# Designing a minibinder against YyaB

Our target was YyaB, an uncharacterized protein from Bacillus subtilis.

Target sequence: MVYQTKRDVPVTLMIVFLILLIQADAIVPFVLGNMRVSGWIIFILLTLLNGLIIWSFIDLKYVLKEHHLIIKAGLIKHQIPYENIDKVVQKKKLWSGFRLIGSRHAITIYYQGGWGHAVISPQKSEEFIHKLKEKNSNIIIFTKSK

Starting binder, 87 residues: QHHHLYSSEEYFRKKSEIKAKLRALQGRNQDLQARKAANEARRAAAGGKDEEAFKKEEEALDEEEDEIDEILEELNEEDKELAALAQ

Predicted structure:
């Protein structure tokens, strides 16, 4: 089962602004007339970084396999076995850890191993959480009204 | 260079203790969410009367929700510390 990410306007605008800032920074040496090899290397690296950011944001999805959850964004693929998932908390801002979100309205999945938690923003989050509980009935779910 | 590992019995005992605390906290959260839903239903049925009293109760419920979130965060940190010492 594949769940697409929520994408809201504020997060999308933040991503676009970040991309523009990175690209502007990559161009600064050339505006100042510095055409050294180091300037070109930095430009290429920052342009590649922007490409990966765009690809990751476009390819962001959450896949429920038989035995594990896959969080996929471009080249990034993170697998979390359902047996390792301890609890799911609906909406906590400012959480650290593994974050692949397209919306500020997110859920946090806590698991054993790796980063310890992942912040995701699936569409139909209530259905997604229900499917997780079906896969591992021992998952402790903290929901919030509204 | 090798990390000292806790015994399997000690790790699972502490992990079970944290899970018991989490389930108790989940019960508090479920009760809180039911009370929030009941307050909203009463507010809607009042048709705009006594808005100050409903807002005051809503603020009290939000404060309890913040307390639950703090306890949850503390338990999450304990769980991470346990996993780090066992790994």
């Amino acid at each position: 089962m594949v769940y697409q990410t929520k994408r809201d306007v504020p997060v999308t605008l933040m991503i676009v602004f970040l991309i523009l800032l990175i690209q502007a920074d990559a161009i600064v040496p050339f505006v100042l007339g510095n055409m050294r090899v180091s300037g070109w290397i930095i430009f290429i690296l920052l342009t590649l970084l922007n490409g990966l950011i765009i690809w990751s944001f476009i390819d962001l999805k959450y896949v429920l396999k038989e035995h594990h959850l896959i969080i996929k964004a471009g080249l990034i693929k993170h697998q979390i076995p359902y047996e390792n998932i301890d609890k799911v908390v609906q909406k906590k801002k400012l959480w650290s850890g593994f974050r692949l979100i397209g919306s500020r309205h997110a859920i946090t999945i806590y698991y054993q191993g790796g980063w310890g938690h992942a912040v995701i923003s699936p569409q139909k989050s209530e259905e997604f959480i229900h499917k997780l509980k079906e896969k591992n009935s021992n998952i402790i779910i903290f929901t919030k009204s509204k | 260079q090798h990390h000292h590992l806790y015994s399997s019995e000690e790790y699972f005992r502490k992990k079970s203790e944290i899970k018991a605390k989490l389930r108790a906290l989940q019960g508090r959260n479920q009760d809180l969410q039911a009370r929030k839903a009941a307050n909203e239903a009463r507010r809607a049925a009042a048709g705009g009367k006594d808005e100050e009293a409903f807002k005051k109760e809503e603020e009290a419920l939000d404060e309890e929700e913040d307390e639950i979130d703090e306890i949850l965060e503390e338990l999450n940190e304990e769980d991470k510390e346990l996993a780090a010492l066992a790994q």

Every structure and effect on binding here came from a prediction model, so take them as plausible guesses rather than measurements.

## Lys19Met/Gln33Met/Lys36Met/Asn39His

The first mutant, Lys19Met/Gln33Met/Lys36Met/Asn39His, scored level with the start. All four changes sat in the binder's first helix. Met19 settled against the target's Asp86 and Ile140, while Met33 stayed on target Lys144 but gave up the glutamine's hydrogen bonds to Ser145. Met36 only grazed the target, and His39 found no lasting partner. Gains and losses may have cancelled, and the start remained the running best.

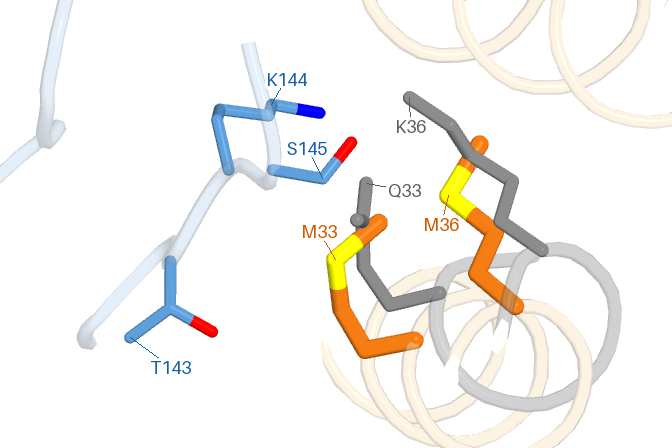
Gln33Met and Lys36Met are shown near target Thr143, Lys144 and Ser145, with old side chains gray, new ones orange and target residues blue. Only one of the repeated predictions is pictured each time, with dashes for its possible hydrogen bonds; the description keeps to bonds found in a majority of the models.

## Leu22Val/Arg23Gly/Asn76Gly/Asp79Tyr

With Leu22Val/Arg23Gly/Asn76Gly/Asp79Tyr, predicted affinity fell sharply. The model could not place this mutant reliably, so consider what was removed. Binder Leu22 had rested on the target's strand residues Lys87, Ile140 and Phe142, and binder Arg23 on Ile140. From the second helix, Asn76 had hydrogen-bonded to target Lys87 and Tyr110. Smaller side chains probably stripped away that support, and glycines may also have loosened both helices.

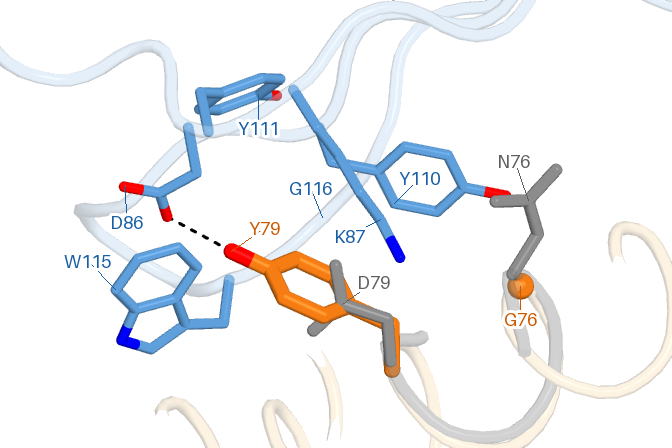
Asp79Tyr and Asn76Gly appear near target Asp86, Lys87, Tyr110 and Trp115, with the old binder laid onto the new pose.

## Leu22Gln/Arg23Lys/Leu25Ile/Asn29Glu

Leu22Gln/Arg23Lys/Leu25Ile/Asn29Glu scored far below the start, again without a trustworthy pose. The binder's Leu22, Leu25 and Asn29 had lined one face of the first helix, all touching target Phe142, and Asn29 had also hydrogen-bonded to the backbone of target Thr143. Added polarity and charge plausibly suited that aromatic ring poorly, though no single change could be blamed.

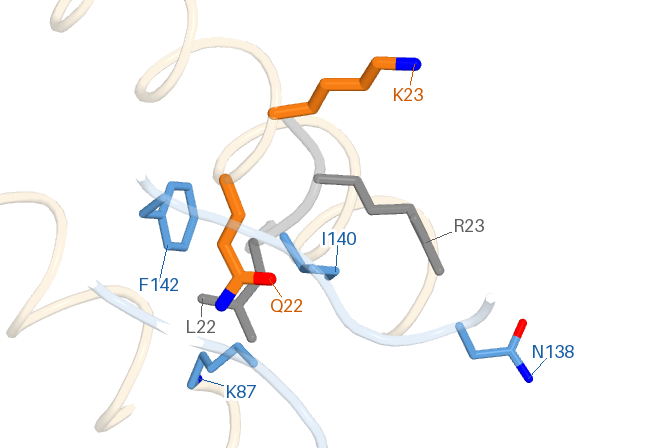
Leu22Gln and Arg23Lys are drawn with target Lys87, Asn138, Ile140 and Phe142.

## Gln26Glu/Gln33Met/Lys36Met/Asp69Asn

Predicted affinity for Gln26Glu/Gln33Met/Lys36Met/Asp69Asn rose, making it the running best. The binder shifted on the target. Along its first helix, Met33 now lay against target Thr143, Met36 reached target Leu94, and the unchanged Glu40 met target Trp95. Flexible, nonpolar methionine seemed a natural partner for that greasy loop.

Binder Glu26 kept the glutamine's contacts, packing against target Ile140 and Phe142 and hydrogen-bonding to the Ile141 backbone. In the second helix, Asn69 traded a salt bridge with target Lys144 for simple packing. Remember that both methionines had appeared in the first mutant without a gain, so any benefit from them apparently depended on their company.

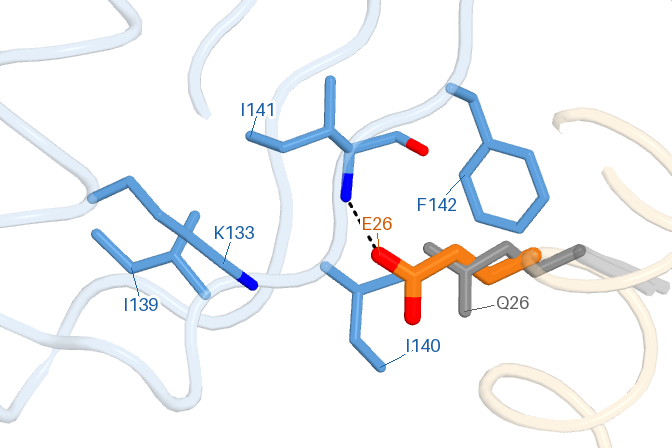
Gln26Glu is shown with target Lys133 and Ile139 through Phe142.

## Lys21Arg/Ala24Val/Lys49Ala/Lys56Ala

Lys21Arg/Ala24Val/Lys49Ala/Lys56Ala left predicted affinity about where it was. These positions, spread over both helices and the connecting loop, had no stable contact with the target before or after. Elsewhere, binder Lys19 gained a salt bridge to target Asp86, while binder Glu40 swapped target Trp95 for Ser96. The changes were not carried forward.

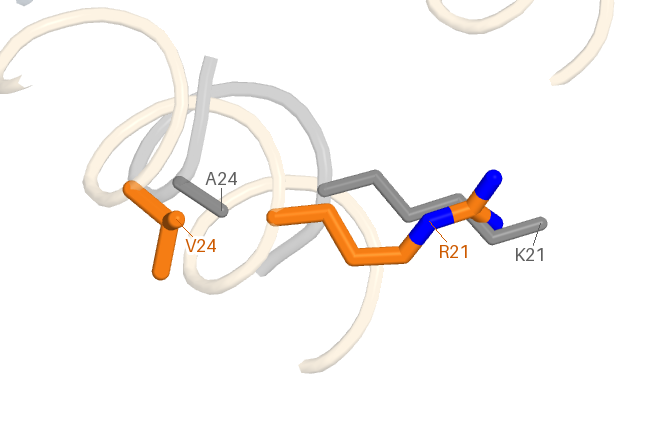
Lys21Arg and Ala24Val are shown, with no target residue near enough to draw.

## Glu26Gln

The single reversal Glu26Gln scored below the running best. Here was a clean comparison, and it favored glutamate at this first-helix position. Yet both side chains touched target Ile140 and Phe142 and bonded to the Ile141 backbone, so their direct contacts did not explain the gap. One possibility was that the negative charge eased the crowding of positive charges between binder Arg23 and target Lys133. Farther along, binder Met33 also let go of target Thr143, and binder Glu40 of target Trp95.

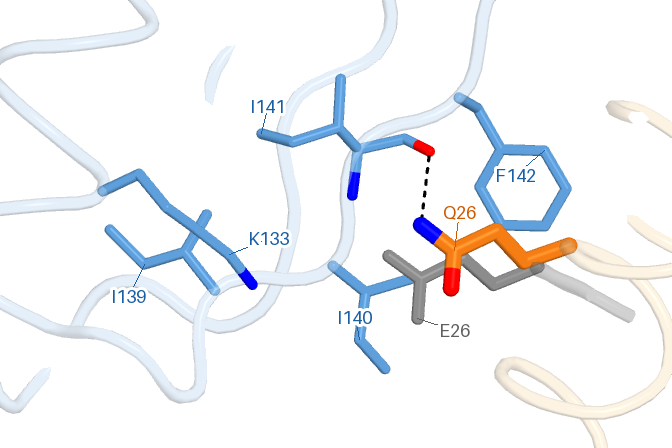
Glu26Gln appears beside target Lys133, Ile140, Ile141 and Phe142.

## Arg23Tyr

With Arg23Tyr, also in the first helix, predicted affinity fell. You might have expected a benefit from removing a positive charge beside target Lys133. The tyrosine even kept the packing on target Ile140 and the hydrogen bond to the Asn138 backbone. But it no longer packed against Asn138, and binder Glu40 slipped off target Trp95. Arginine's long, flexible side chain perhaps fitted well enough to outweigh the repulsion, and it stayed.

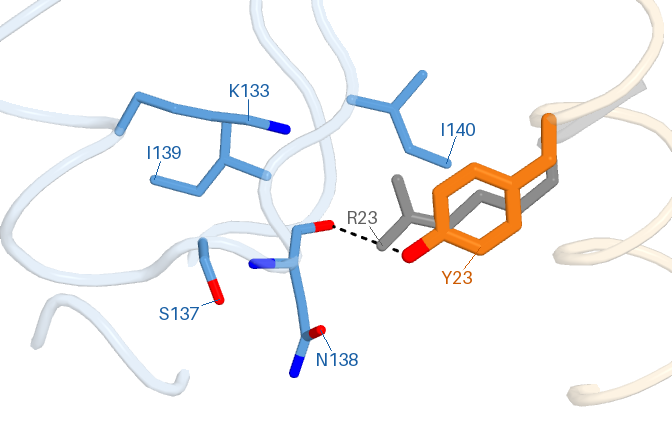
Arg23Tyr is drawn with target Lys133 and Ser137 through Ile140.

## Leu22Glu/Arg23Lys/Glu40Lys/Asn76Ala

Next came Leu22Glu/Arg23Lys/Glu40Lys/Asn76Ala, which scored far below the running best. No dependable complex emerged. A carboxylate replaced the leucine that had covered target Ile140 and Phe142, and burying a charge is usually costly. However, the other changes replaced the binder's partners for target Asn138, Trp95 and Lys87, so the damage could have had several sources.

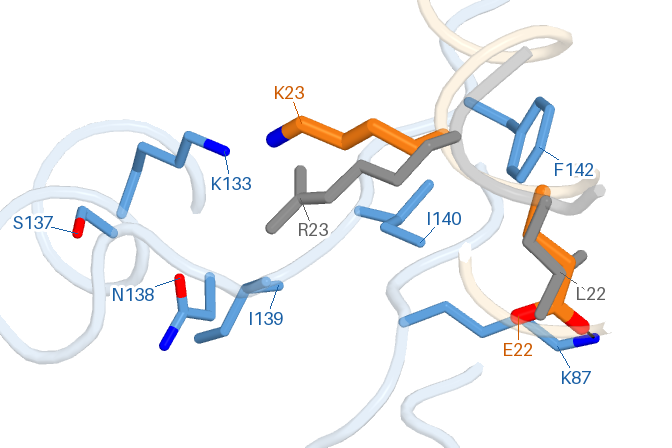
Arg23Lys and Leu22Glu are shown with target Lys87, Lys133, Asn138, Ile140 and Phe142.

## Ser16Ala/Leu32Val/Lys49Glu/Lys55Glu

For Ser16Ala/Leu32Val/Lys49Glu/Lys55Glu, predicted affinity fell. None of these helix and loop positions held on to the target in either version, yet the pose moved. Binder Met36 and Glu40 left the target's Leu94 and Trp95, and both methionines ended up against target Ser145. Losing the Leu94 and Trp95 loop may have been the cost, but the contacts did not reveal why the binder moved.

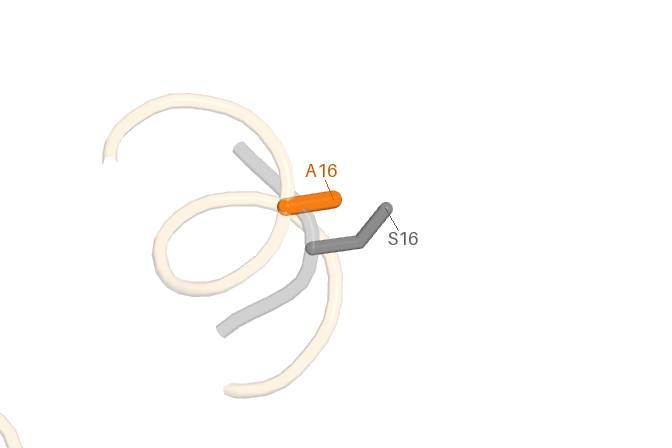
Ser16Ala is shown, with no target residue within drawing distance.

## Asn39His

Asn39His on its own scored slightly above the running best and took its place. Late in the first helix, the asparagine had made no lasting contact, whereas the histidine leaned against target Trp95. Binder Asp62, on the second helix, gained a hydrogen bond to that same tryptophan. Why had histidine found nothing in the first mutant? Presumably its ring could reach the indole only after the binder had shifted toward this loop.

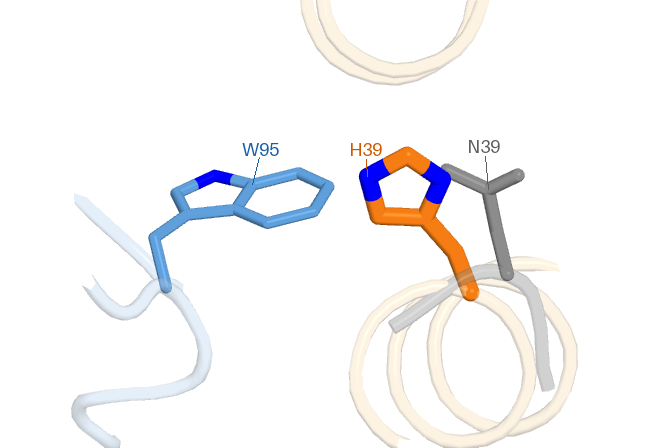
Asn39His appears next to target Trp95.

## Met36Val/His39Tyr/Glu40Leu/Asp62Tyr

Met36Val/His39Tyr/Glu40Leu/Asp62Tyr brought a steep fall in predicted affinity, and the binder's placement became uncertain. All four original residues had touched target Trp95. Binder Asp62 had also formed a salt bridge with target Arg99 and contacted Lys146. Tyrosine could not replace that charge, and valine lacked methionine's reach. This patch seemed to need particular shapes and polar partners as well as hydrophobic surface.

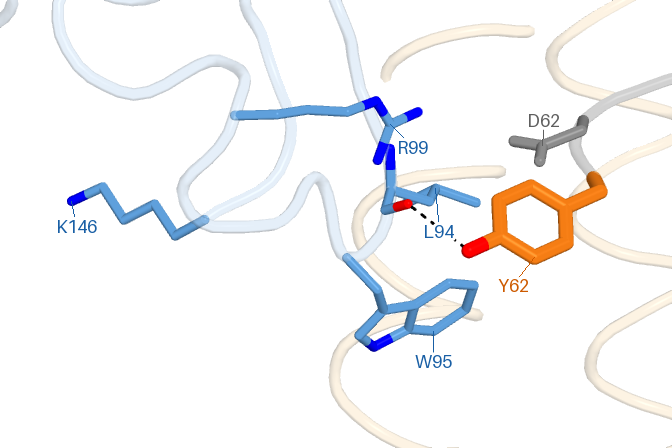
Asp62Tyr is drawn with target Leu94, Trp95, Arg99 and Lys146.

## Met36Ile/His39Asn/Lys49Ala/Asn69Asp

The mutant Met36Ile/His39Asn/Lys49Ala/Asn69Asp scored below the running best. Binder Ile36 rested on target Ser145 instead of Leu94 and Trp95, binder Asn39 lost the tryptophan, and Ala49 in the binder's loop stayed out of contact. Asp69 did recover its salt bridge to target Lys144, but that apparently could not make up for the weaker hold on the target's hydrophobic loop.

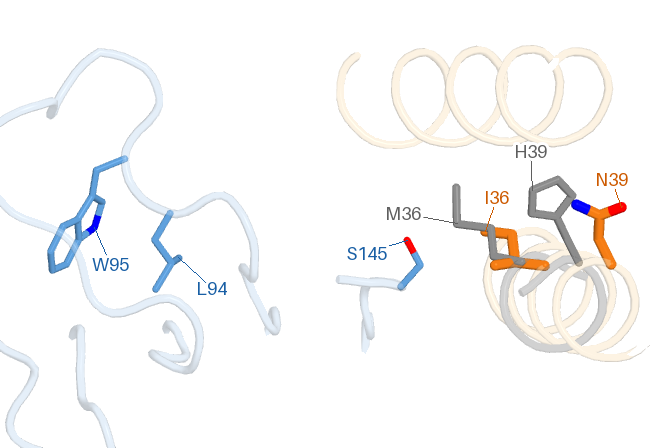
Met36Ile and His39Asn are shown with target Leu94, Trp95 and Ser145.

## Lys19Met/Lys56Ala/Glu63Ala/Leu85Asn

With Lys19Met/Lys56Ala/Glu63Ala/Leu85Asn, predicted affinity rose, and all four changes joined the running best. In the first helix, Lys19 had only brushed target Asp86 and Ile140; methionine packed against both, offering the isoleucine a nonpolar neighbor. The other three positions, in the second helix, had no steady partner on the target. It was tempting to credit Met19, but it was never tested alone, and it had made the same contacts in the first mutant without a net gain.

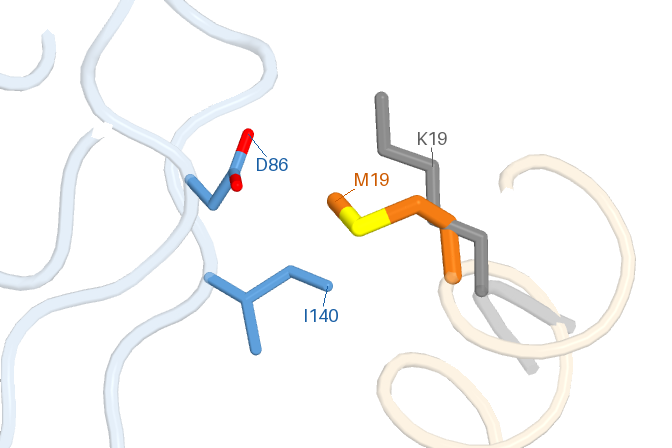
Lys19Met appears with target Asp86 and Ile140.

## Arg23Lys/Glu40Lys/Glu73Asp/Asn76Ala

Arg23Lys/Glu40Lys/Glu73Asp/Asn76Ala scored far below the running best. Binder Lys23 lost the hydrogen bond to the target's Asn138 backbone and scarcely reached Ile140. In the second helix, Ala76 gave up the hydrogen bond to target Lys87, while position 73 remained out of contact.

Binder Lys40 bonded to the backbone of target Leu94 instead of to Ser96, and binder Asp62 lost its salt bridge with target Arg99. Both ends of the interface thus seemed to suffer. Three of these changes had accompanied Leu22Glu earlier, so that fall need not have come from losing the leucine.

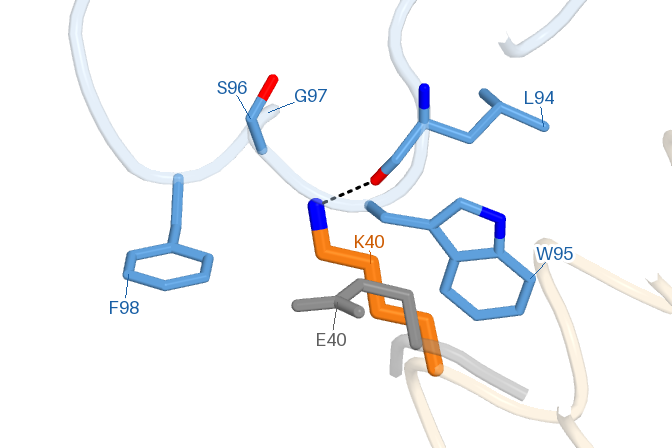
Glu40Lys is drawn with target Leu94 through Phe98.

## The overall best

The best design carried Lys19Met/Gln26Glu/Gln33Met/Lys36Met/Asn39His/Lys56Ala/Glu63Ala/Asp69Asn/Leu85Asn. It scored far above the start, and its interface was predicted with moderate confidence.

Final sequence: QHHHLYSSEEYFRKKSEIMAKLRALEGRNQDLMARMAAHEARRAAAGGKDEEAFKAEEEALDAEEDEINEILEELNEEDKELAANAQ

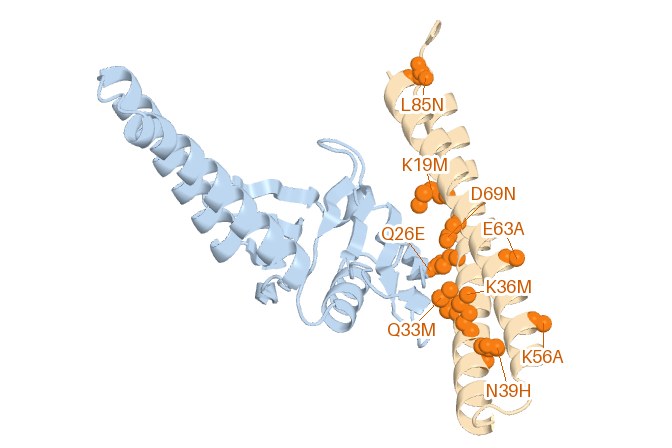
The whole final complex is shown with the target pale blue, the binder pale orange and side chains that differ from the start as orange spheres.

## What YyaB wanted from a binder

So what did the predictions favor? First, they favored nonpolar cover for the target's strands around Ile140 and Phe142, supplied by binder Met19, Leu22, Leu25 and Leu72. Around it, binder Arg23, Glu26 and Asn29 hydrogen-bonded to the target's backbone, and binder Asn76 to target Lys87. Single changes gave the clearest preferences: glutamate over glutamine at 26, and arginine over tyrosine at 23.

Second, they favored a hold on the target's Leu94 and Trp95 loop, with long, flexible methionines at binder positions 33 and 36 and, for a slight gain, histidine at 39. Acidic residues completed that patch, with binder Glu40 bonding to target Ser96 and binder Glu58 and Asp62 pairing with target Arg99.

The warnings came from grouped changes and were therefore less certain. The predictions disfavored smaller or polar residues at binder position 22, lysine or glycine at 23, branched replacements for Met36, a positive charge at 40, and giving up Asp62 or Asn76. Even changes away from the interface could lower predicted affinity, as when the binder slid off the tryptophan's loop.